# Substitutions in a nanobody against a Brassicaceae alpha crystallin/Hsp20 domain

The target is an alpha crystallin/Hsp20 domain from Brassicaceae: MAYESKQLPDGKLYVRVDMPGVPSDNFTVSVTNGRVKVTGEAPAVGHDSSGRFYSGDVAMLSTPVDIPSHRIKTITKNGVTGLLIPPF

The starting binder is a 118-residue nanobody (VHH): QVKLEESGGGLVQAGGSLRLSCAASGSIDSIEYLGWFRQAPGKEREFVADINSGSGTLYYADSVKGRFTIYRDNYKNTVYLQMNSLKPEDTAVYYCNALDREDSDQYWGQGTQVTVSS

Numbering is sequential along each chain and follows no antibody scheme. The target site includes helical His70 and Arg71, strand residues Lys12, Lys73 and Leu84, and loop residues Asp10, Thr63, Pro64, Val65, Pro68, Pro86, Pro87 and Phe88. The nanobody meets it with all three CDRs and with framework residues Phe37, Glu44 and Phe47.

Structures and binding effects alike are computed here, not measured. Each trial modifies the best design so far, the incumbent, and is compared with it.

## Trial 1: p.Leu99Glu

With p.Leu99Glu in CDR3, the modelled interface improves. Leucine only rests against target Arg71, whereas glutamate keeps that contact and adds salt bridges to target Arg71 and Lys73. An acid probably suits the position because it pairs with the positive charges there.

Binder Gln106 also gains a hydrogen bond to Arg71. In exchange, binder Phe37 loses contact with Arg71, binder Ser104 leaves target Lys12, and binder Arg101 loses its backbone hydrogen bond to Lys73. This variant becomes the incumbent.

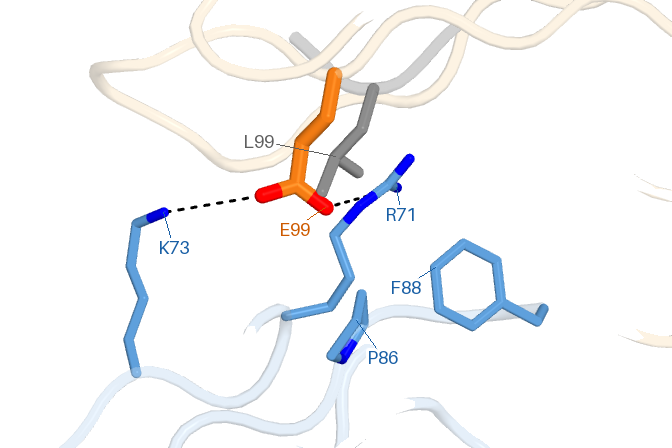
The p.Leu99Glu substitution, with the old side chain gray, the new one orange, and target Arg71, Lys73, Pro86 and Phe88 blue. In every panel, a dashed line is a polar contact in that particular model; the text counts only contacts that most of the models share.

## Trial 2: p.Glu99Tyr

At the same position, p.Glu99Tyr is predicted to be harmful. Tyrosine lies against target Pro86 and gives up glutamate's salt bridges to Arg71 and Lys73. Binder Phe37 returns to Arg71 and binder Ser104 hydrogen-bonds to target Lys12, but these gains apparently cannot replace the charge pairing. Glu99 stays.

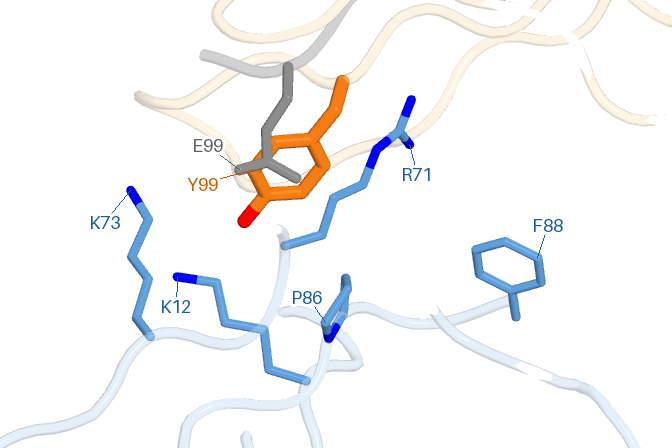
The p.Glu99Tyr substitution with target Lys12, Arg71, Lys73, Pro86 and Phe88.

## Trial 3: p.Asn97Tyr and p.Arg101His

Together, p.Asn97Tyr and p.Arg101His in CDR3 make the modelled interface deteriorate sharply. In the incumbent, Asn97 hydrogen-bonds to target Arg71, while Arg101 only grazes target Lys73. The variant cannot be placed reliably, so its contacts are unknown. A bulky ring may fit poorly where a small amide meets Arg71, but the histidine could also contribute. Neither is kept.

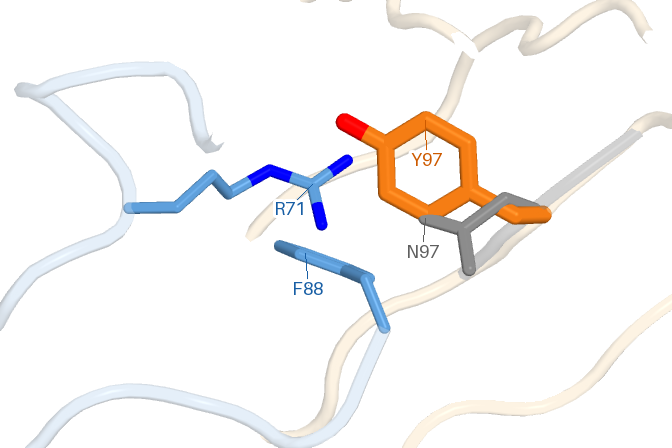
The p.Asn97Tyr substitution, overlaid on the incumbent's pose, with target Arg71 and Phe88.

## Trial 4: p.Tyr59Ile and p.Asn97Val

Pairing p.Tyr59Ile in CDR2 with p.Asn97Val is predicted to be very harmful. The incumbent's Tyr59 lies against target His70, and isoleucine offers no comparable ring. Valine is close to asparagine in size, but its side chain cannot hydrogen-bond to target Arg71. Either loss might matter, and no dependable pose emerges to clarify things. The incumbent stands.

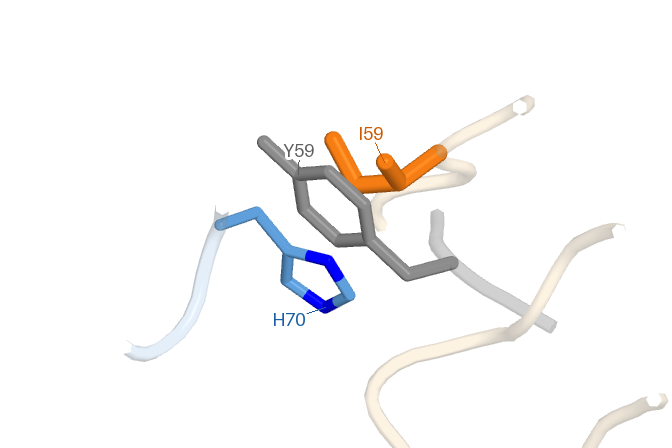
The p.Tyr59Ile substitution with target His70.

## Trial 5: p.Glu99Trp

The modelled interface deteriorates greatly with p.Glu99Trp. Tryptophan touches target Arg71 and Pro86, and binder Phe37 regains Arg71, but the salt bridges to Arg71 and Lys73 disappear. Leucine, tyrosine and tryptophan all fare worse than glutamate here, which suggests that charge is worth more than nonpolar surface. Glu99 is retained.

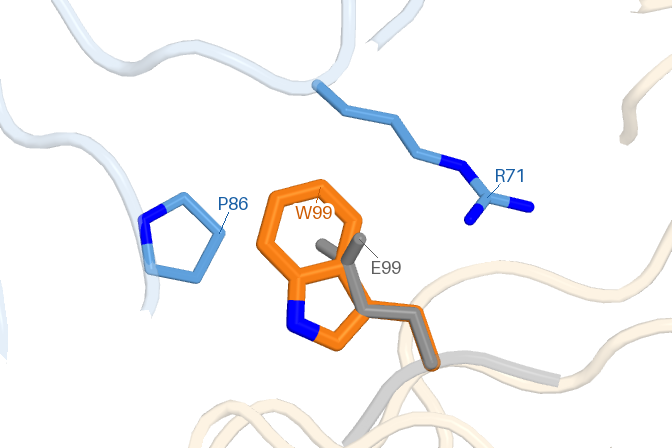
The p.Glu99Trp substitution, with the old binder overlaid on the new pose, beside target Arg71 and Pro86.

## Trial 6: p.Asn97Thr and p.Asp103Phe

Combining p.Asn97Thr and p.Asp103Phe in CDR3 is predicted to do considerable harm. Threonine is polar but shorter than asparagine, and may not reach target Arg71 in the same way. Phenylalanine puts a hydrophobic ring where Asp103 only brushes the charged target Lys12. The complex is too uncertain to test either explanation, and both substitutions are dropped.

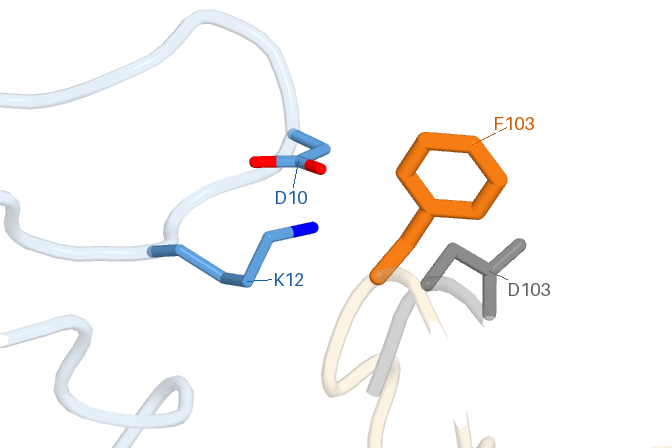
The p.Asp103Phe substitution with target Asp10 and Lys12.

## Trial 7: p.Tyr33Leu and p.Asp103Asn

With p.Tyr33Leu in CDR1 and p.Asp103Asn in CDR3, the modelled interface improves. Leucine preserves tyrosine's contact with target His70 and Arg71, though not its hydrogen bond to the His70 backbone, so that bond appears dispensable. Asn103 makes a backbone hydrogen bond to target Lys12, which Asp103 hardly reaches in the incumbent.

Elsewhere, binder Phe37 regains Arg71 and binder Gln106 settles against target Pro86, while Glu99 loses its close packing with Arg71 but keeps its salt bridges. Neither substitution can be credited alone, and both pass into the new incumbent.

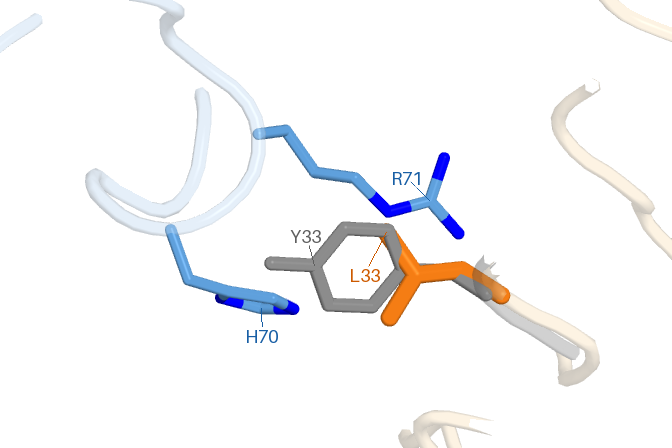
The p.Tyr33Leu substitution with target His70 and Arg71.

## Trial 8: p.Asp50Ser

In CDR2, p.Asp50Ser is predicted to be severely harmful. Asp50 nestles against target His70, hydrogen-bonds to it and forms a salt bridge with target Arg71. Serine is shorter and neutral, and the variant has no trustworthy pose. Because this substitution comes alone, it shows that the prediction depends on Asp50, probably because its carboxylate engages both helical residues at once. The aspartate stays.

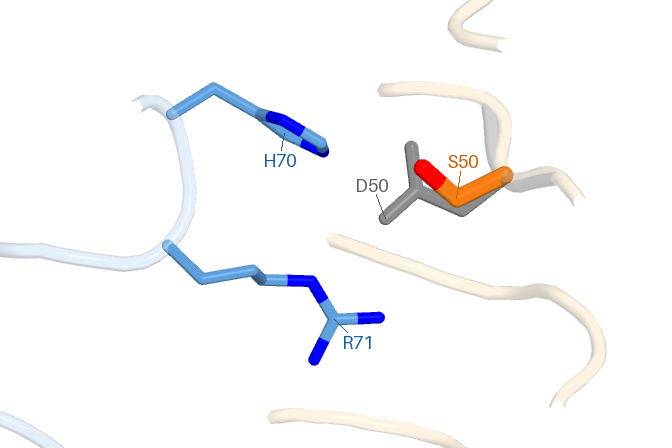
The p.Asp50Ser substitution, overlaid on the incumbent's pose, with target His70 and Arg71.

## Trial 9: p.Leu33Ile and p.Tyr59Trp

Under p.Leu33Ile and p.Tyr59Trp, the modelled interface deteriorates markedly. Both original residues touch target His70, and Leu33 also touches Arg71. The replacements look conservative, yet isoleucine branches closer to the backbone and tryptophan is bulkier than tyrosine. The fit around His70 may be sensitive to shape, although the variant's placement is too doubtful to confirm this. The incumbent is unchanged.

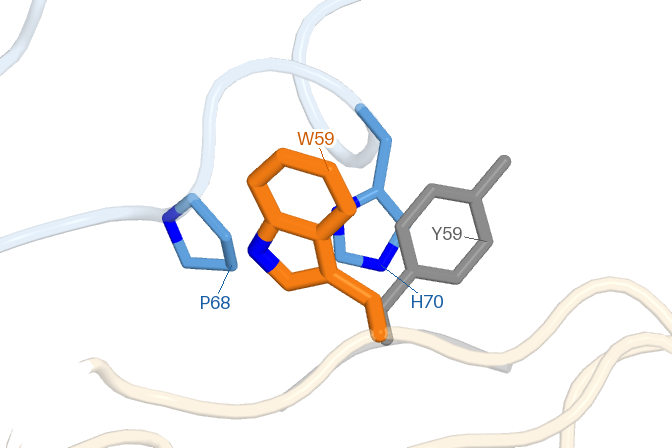
The p.Tyr59Trp substitution, overlaid on the incumbent's pose, with target Pro68 and His70.

## Trial 10: p.Asn97Asp and p.Asp105Glu

The CDR3 pair p.Asn97Asp and p.Asp105Glu is predicted to be highly harmful. Asp97 turns asparagine's hydrogen bond with target Arg71 into a salt bridge. However, the incumbent's Asp105 forms a salt bridge with target Lys12, and the longer Glu105 finds no stable partner. Binder Phe37 also loses Arg71, and binder Glu44 loses target Val65.

The lost Lys12 pairing may be responsible, or another acid may be unwelcome around Arg71, which binder Asp50 and Glu99 already engage. A new salt bridge evidently does not guarantee a better design, and neither substitution is adopted.

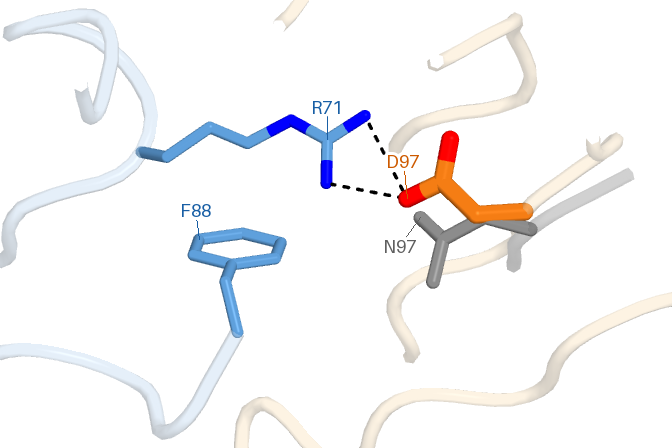
The p.Asn97Asp substitution with target Arg71 and Phe88.

## Trial 11: p.Glu32Pro and p.Tyr59Val

The modelled interface deteriorates steeply when p.Glu32Pro in CDR1 accompanies p.Tyr59Val. Proline removes the acid that pairs with target Lys73 and may also constrain the loop. Valine offers target His70 much less surface than tyrosine does. With the binder's position unresolved, the effects cannot be separated, and the incumbent remains.

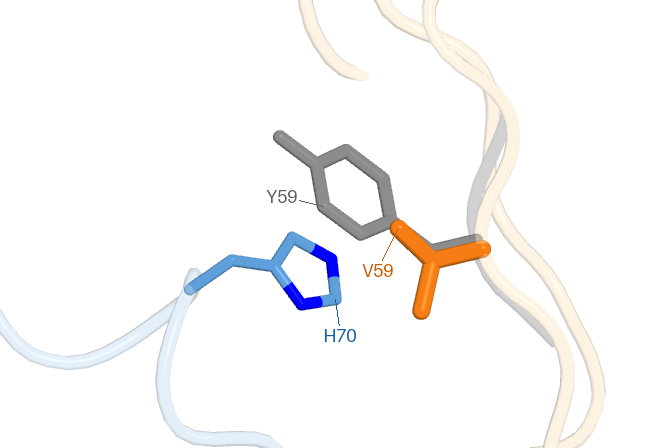
The p.Tyr59Val substitution, overlaid on the incumbent's pose, with target His70.

## Trial 12: p.Tyr59Ser and p.Asn97Ser

Introducing p.Tyr59Ser with p.Asn97Ser is predicted to be very harmful. Serine can form hydrogen bonds, but it may be too short to reproduce either Tyr59's contact with target His70 or Asn97's bond to target Arg71. No credible arrangement of the complex is found, and the pair is discarded.

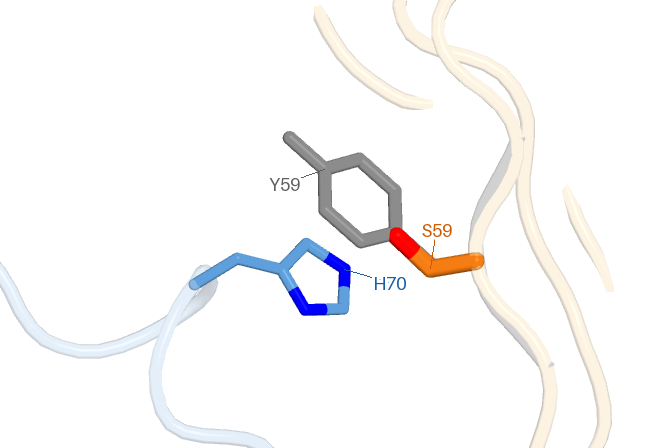
The p.Tyr59Ser substitution, overlaid on the incumbent's pose, with target His70.

## Trial 13: p.Tyr59Pro and p.Glu99Asp

With p.Tyr59Pro and p.Glu99Asp, the modelled interface deteriorates by a wide margin. Asp99 preserves the salt bridges to target Arg71 and Lys73, but Pro59 scarcely reaches target His70, which neighbouring binder Leu58 now contacts. Binder Glu44 loses target Pro64, and binder Gln106 loses Pro86.

Losing the tyrosine ring is a plausible cause, though the shorter acid could also shift the binder. The incumbent keeps Tyr59 and Glu99.

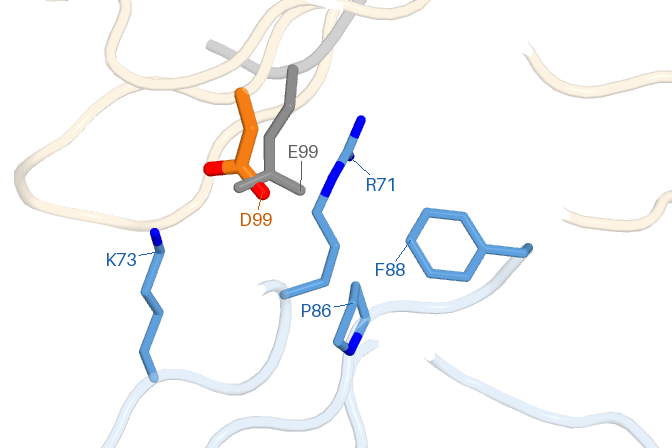
The p.Glu99Asp substitution with target Arg71, Lys73, Pro86 and Phe88.

## Trial 14: p.Asp50Asn and p.Asn97Phe

Substantial harm is predicted from p.Asp50Asn with p.Asn97Phe. Asparagine retains Asp50's shape but lacks the charge for a salt bridge with target Arg71, and phenylalanine cannot supply Asn97's hydrogen bond to that arginine. The variant docks with little certainty. The result fits a need for polar partners around Arg71 without isolating either substitution, and neither is carried forward.

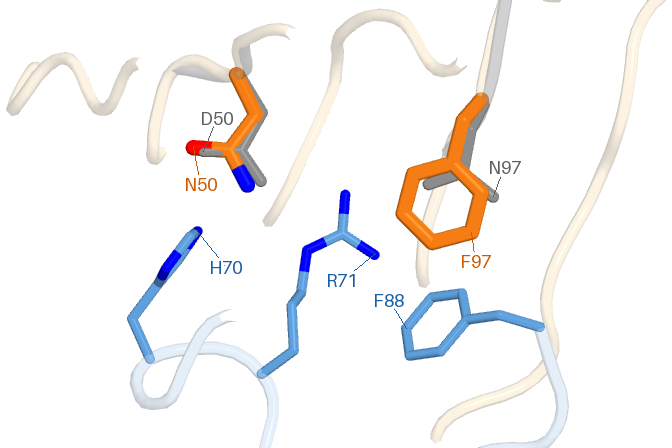
The p.Asp50Asn and p.Asn97Phe substitutions, overlaid on the incumbent's pose, with target His70, Arg71 and Phe88.

## Trial 15: p.Asp50Ser and p.Asp105Ser

When p.Asp50Ser is joined by p.Asp105Ser, the modelled interface deteriorates drastically. The variant lacks both the acid that engages target His70 and Arg71 and the one that pairs with target Lys12, and its pose is unreliable. Since p.Asp50Ser alone already causes a large predicted loss, this says little about position 105. Both aspartates stay.

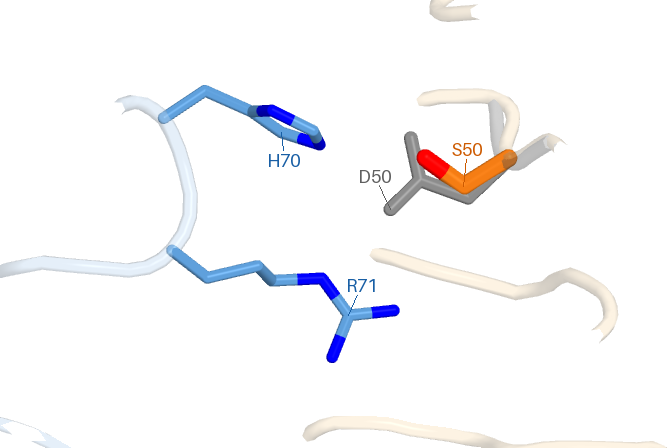
The p.Asp50Ser substitution, overlaid on the incumbent's pose, with target His70 and Arg71.

## Trial 16: p.Asp100Glu and p.Asn103Gln

In CDR3, p.Asp100Glu with p.Asn103Gln is predicted to be helpful. Each lengthens a side chain by one methylene group without changing its charge. Position 100 has no lasting target contact before or after, and Gln103 keeps Asn103's backbone hydrogen bond to target Lys12. Binder Glu99 regains close packing with target Arg71, perhaps through a small loop adjustment, but the substituted residues' own contacts do not explain the gain. Both are carried forward.

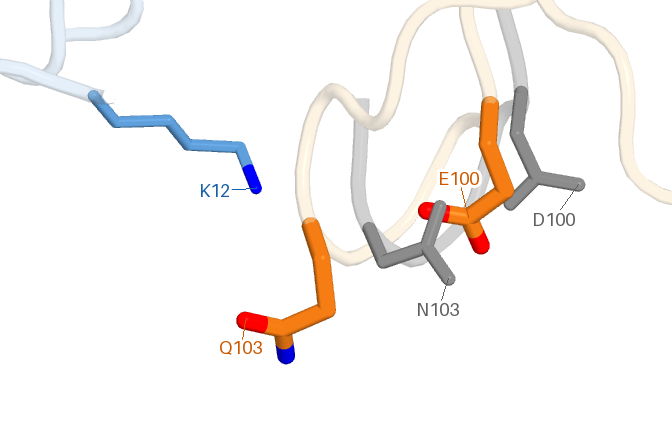
The p.Asn103Gln and p.Asp100Glu substitutions with target Lys12.

## The resulting design

The best design overall comes from trial 16: QVKLEESGGGLVQAGGSLRLSCAASGSIDSIELLGWFRQAPGKEREFVADINSGSGTLYYADSVKGRFTIYRDNYKNTVYLQMNSLKPEDTAVYYCNAEEREQSDQYWGQGTQVTVSS

Relative to the start, it carries p.Tyr33Leu, p.Leu99Glu, p.Asp100Glu and p.Asp103Gln. Its modelled interface is much improved and is predicted with confidence.

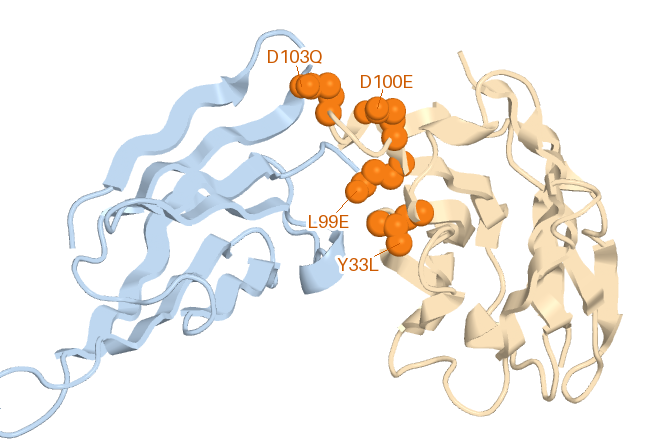
The whole final complex, with the target pale blue, the binder pale orange and side chains that differ from the start as orange spheres.

## What this target wants from a binder

The predictions favor an interface centred on target His70 and Arg71, with binder Asp50 engaging both and Glu99 also pairing with Arg71. These positions have the clearest evidence, from single substitutions. Binder Asn97 and Gln106 add hydrogen bonds to Arg71, while Leu33, Phe47 and Tyr59 supply nonpolar contact around His70. Every variant that replaces Asn97 or Tyr59 is predicted to be much worse, so the small amide and the aromatic ring are worth keeping, though neither is tested alone.

Around this centre, the favored design pairs binder Glu32 with target Lys73 and binder Asp105 with target Lys12, despite the like charge of nearby target Asp10. Binder Arg101 and Gln103 make backbone hydrogen bonds to Lys73 and Lys12, respectively. In the framework, Phe37 and Trp108 cover target Phe88, and Glu44 lies along target Pro64 and Val65.

The predictions argue against neutral residues at binder position 50, aromatic residues at 99, and reshaping the contact at 59. They favor keeping acids where they meet the target's basic side chains, without assuming that every added salt bridge will help.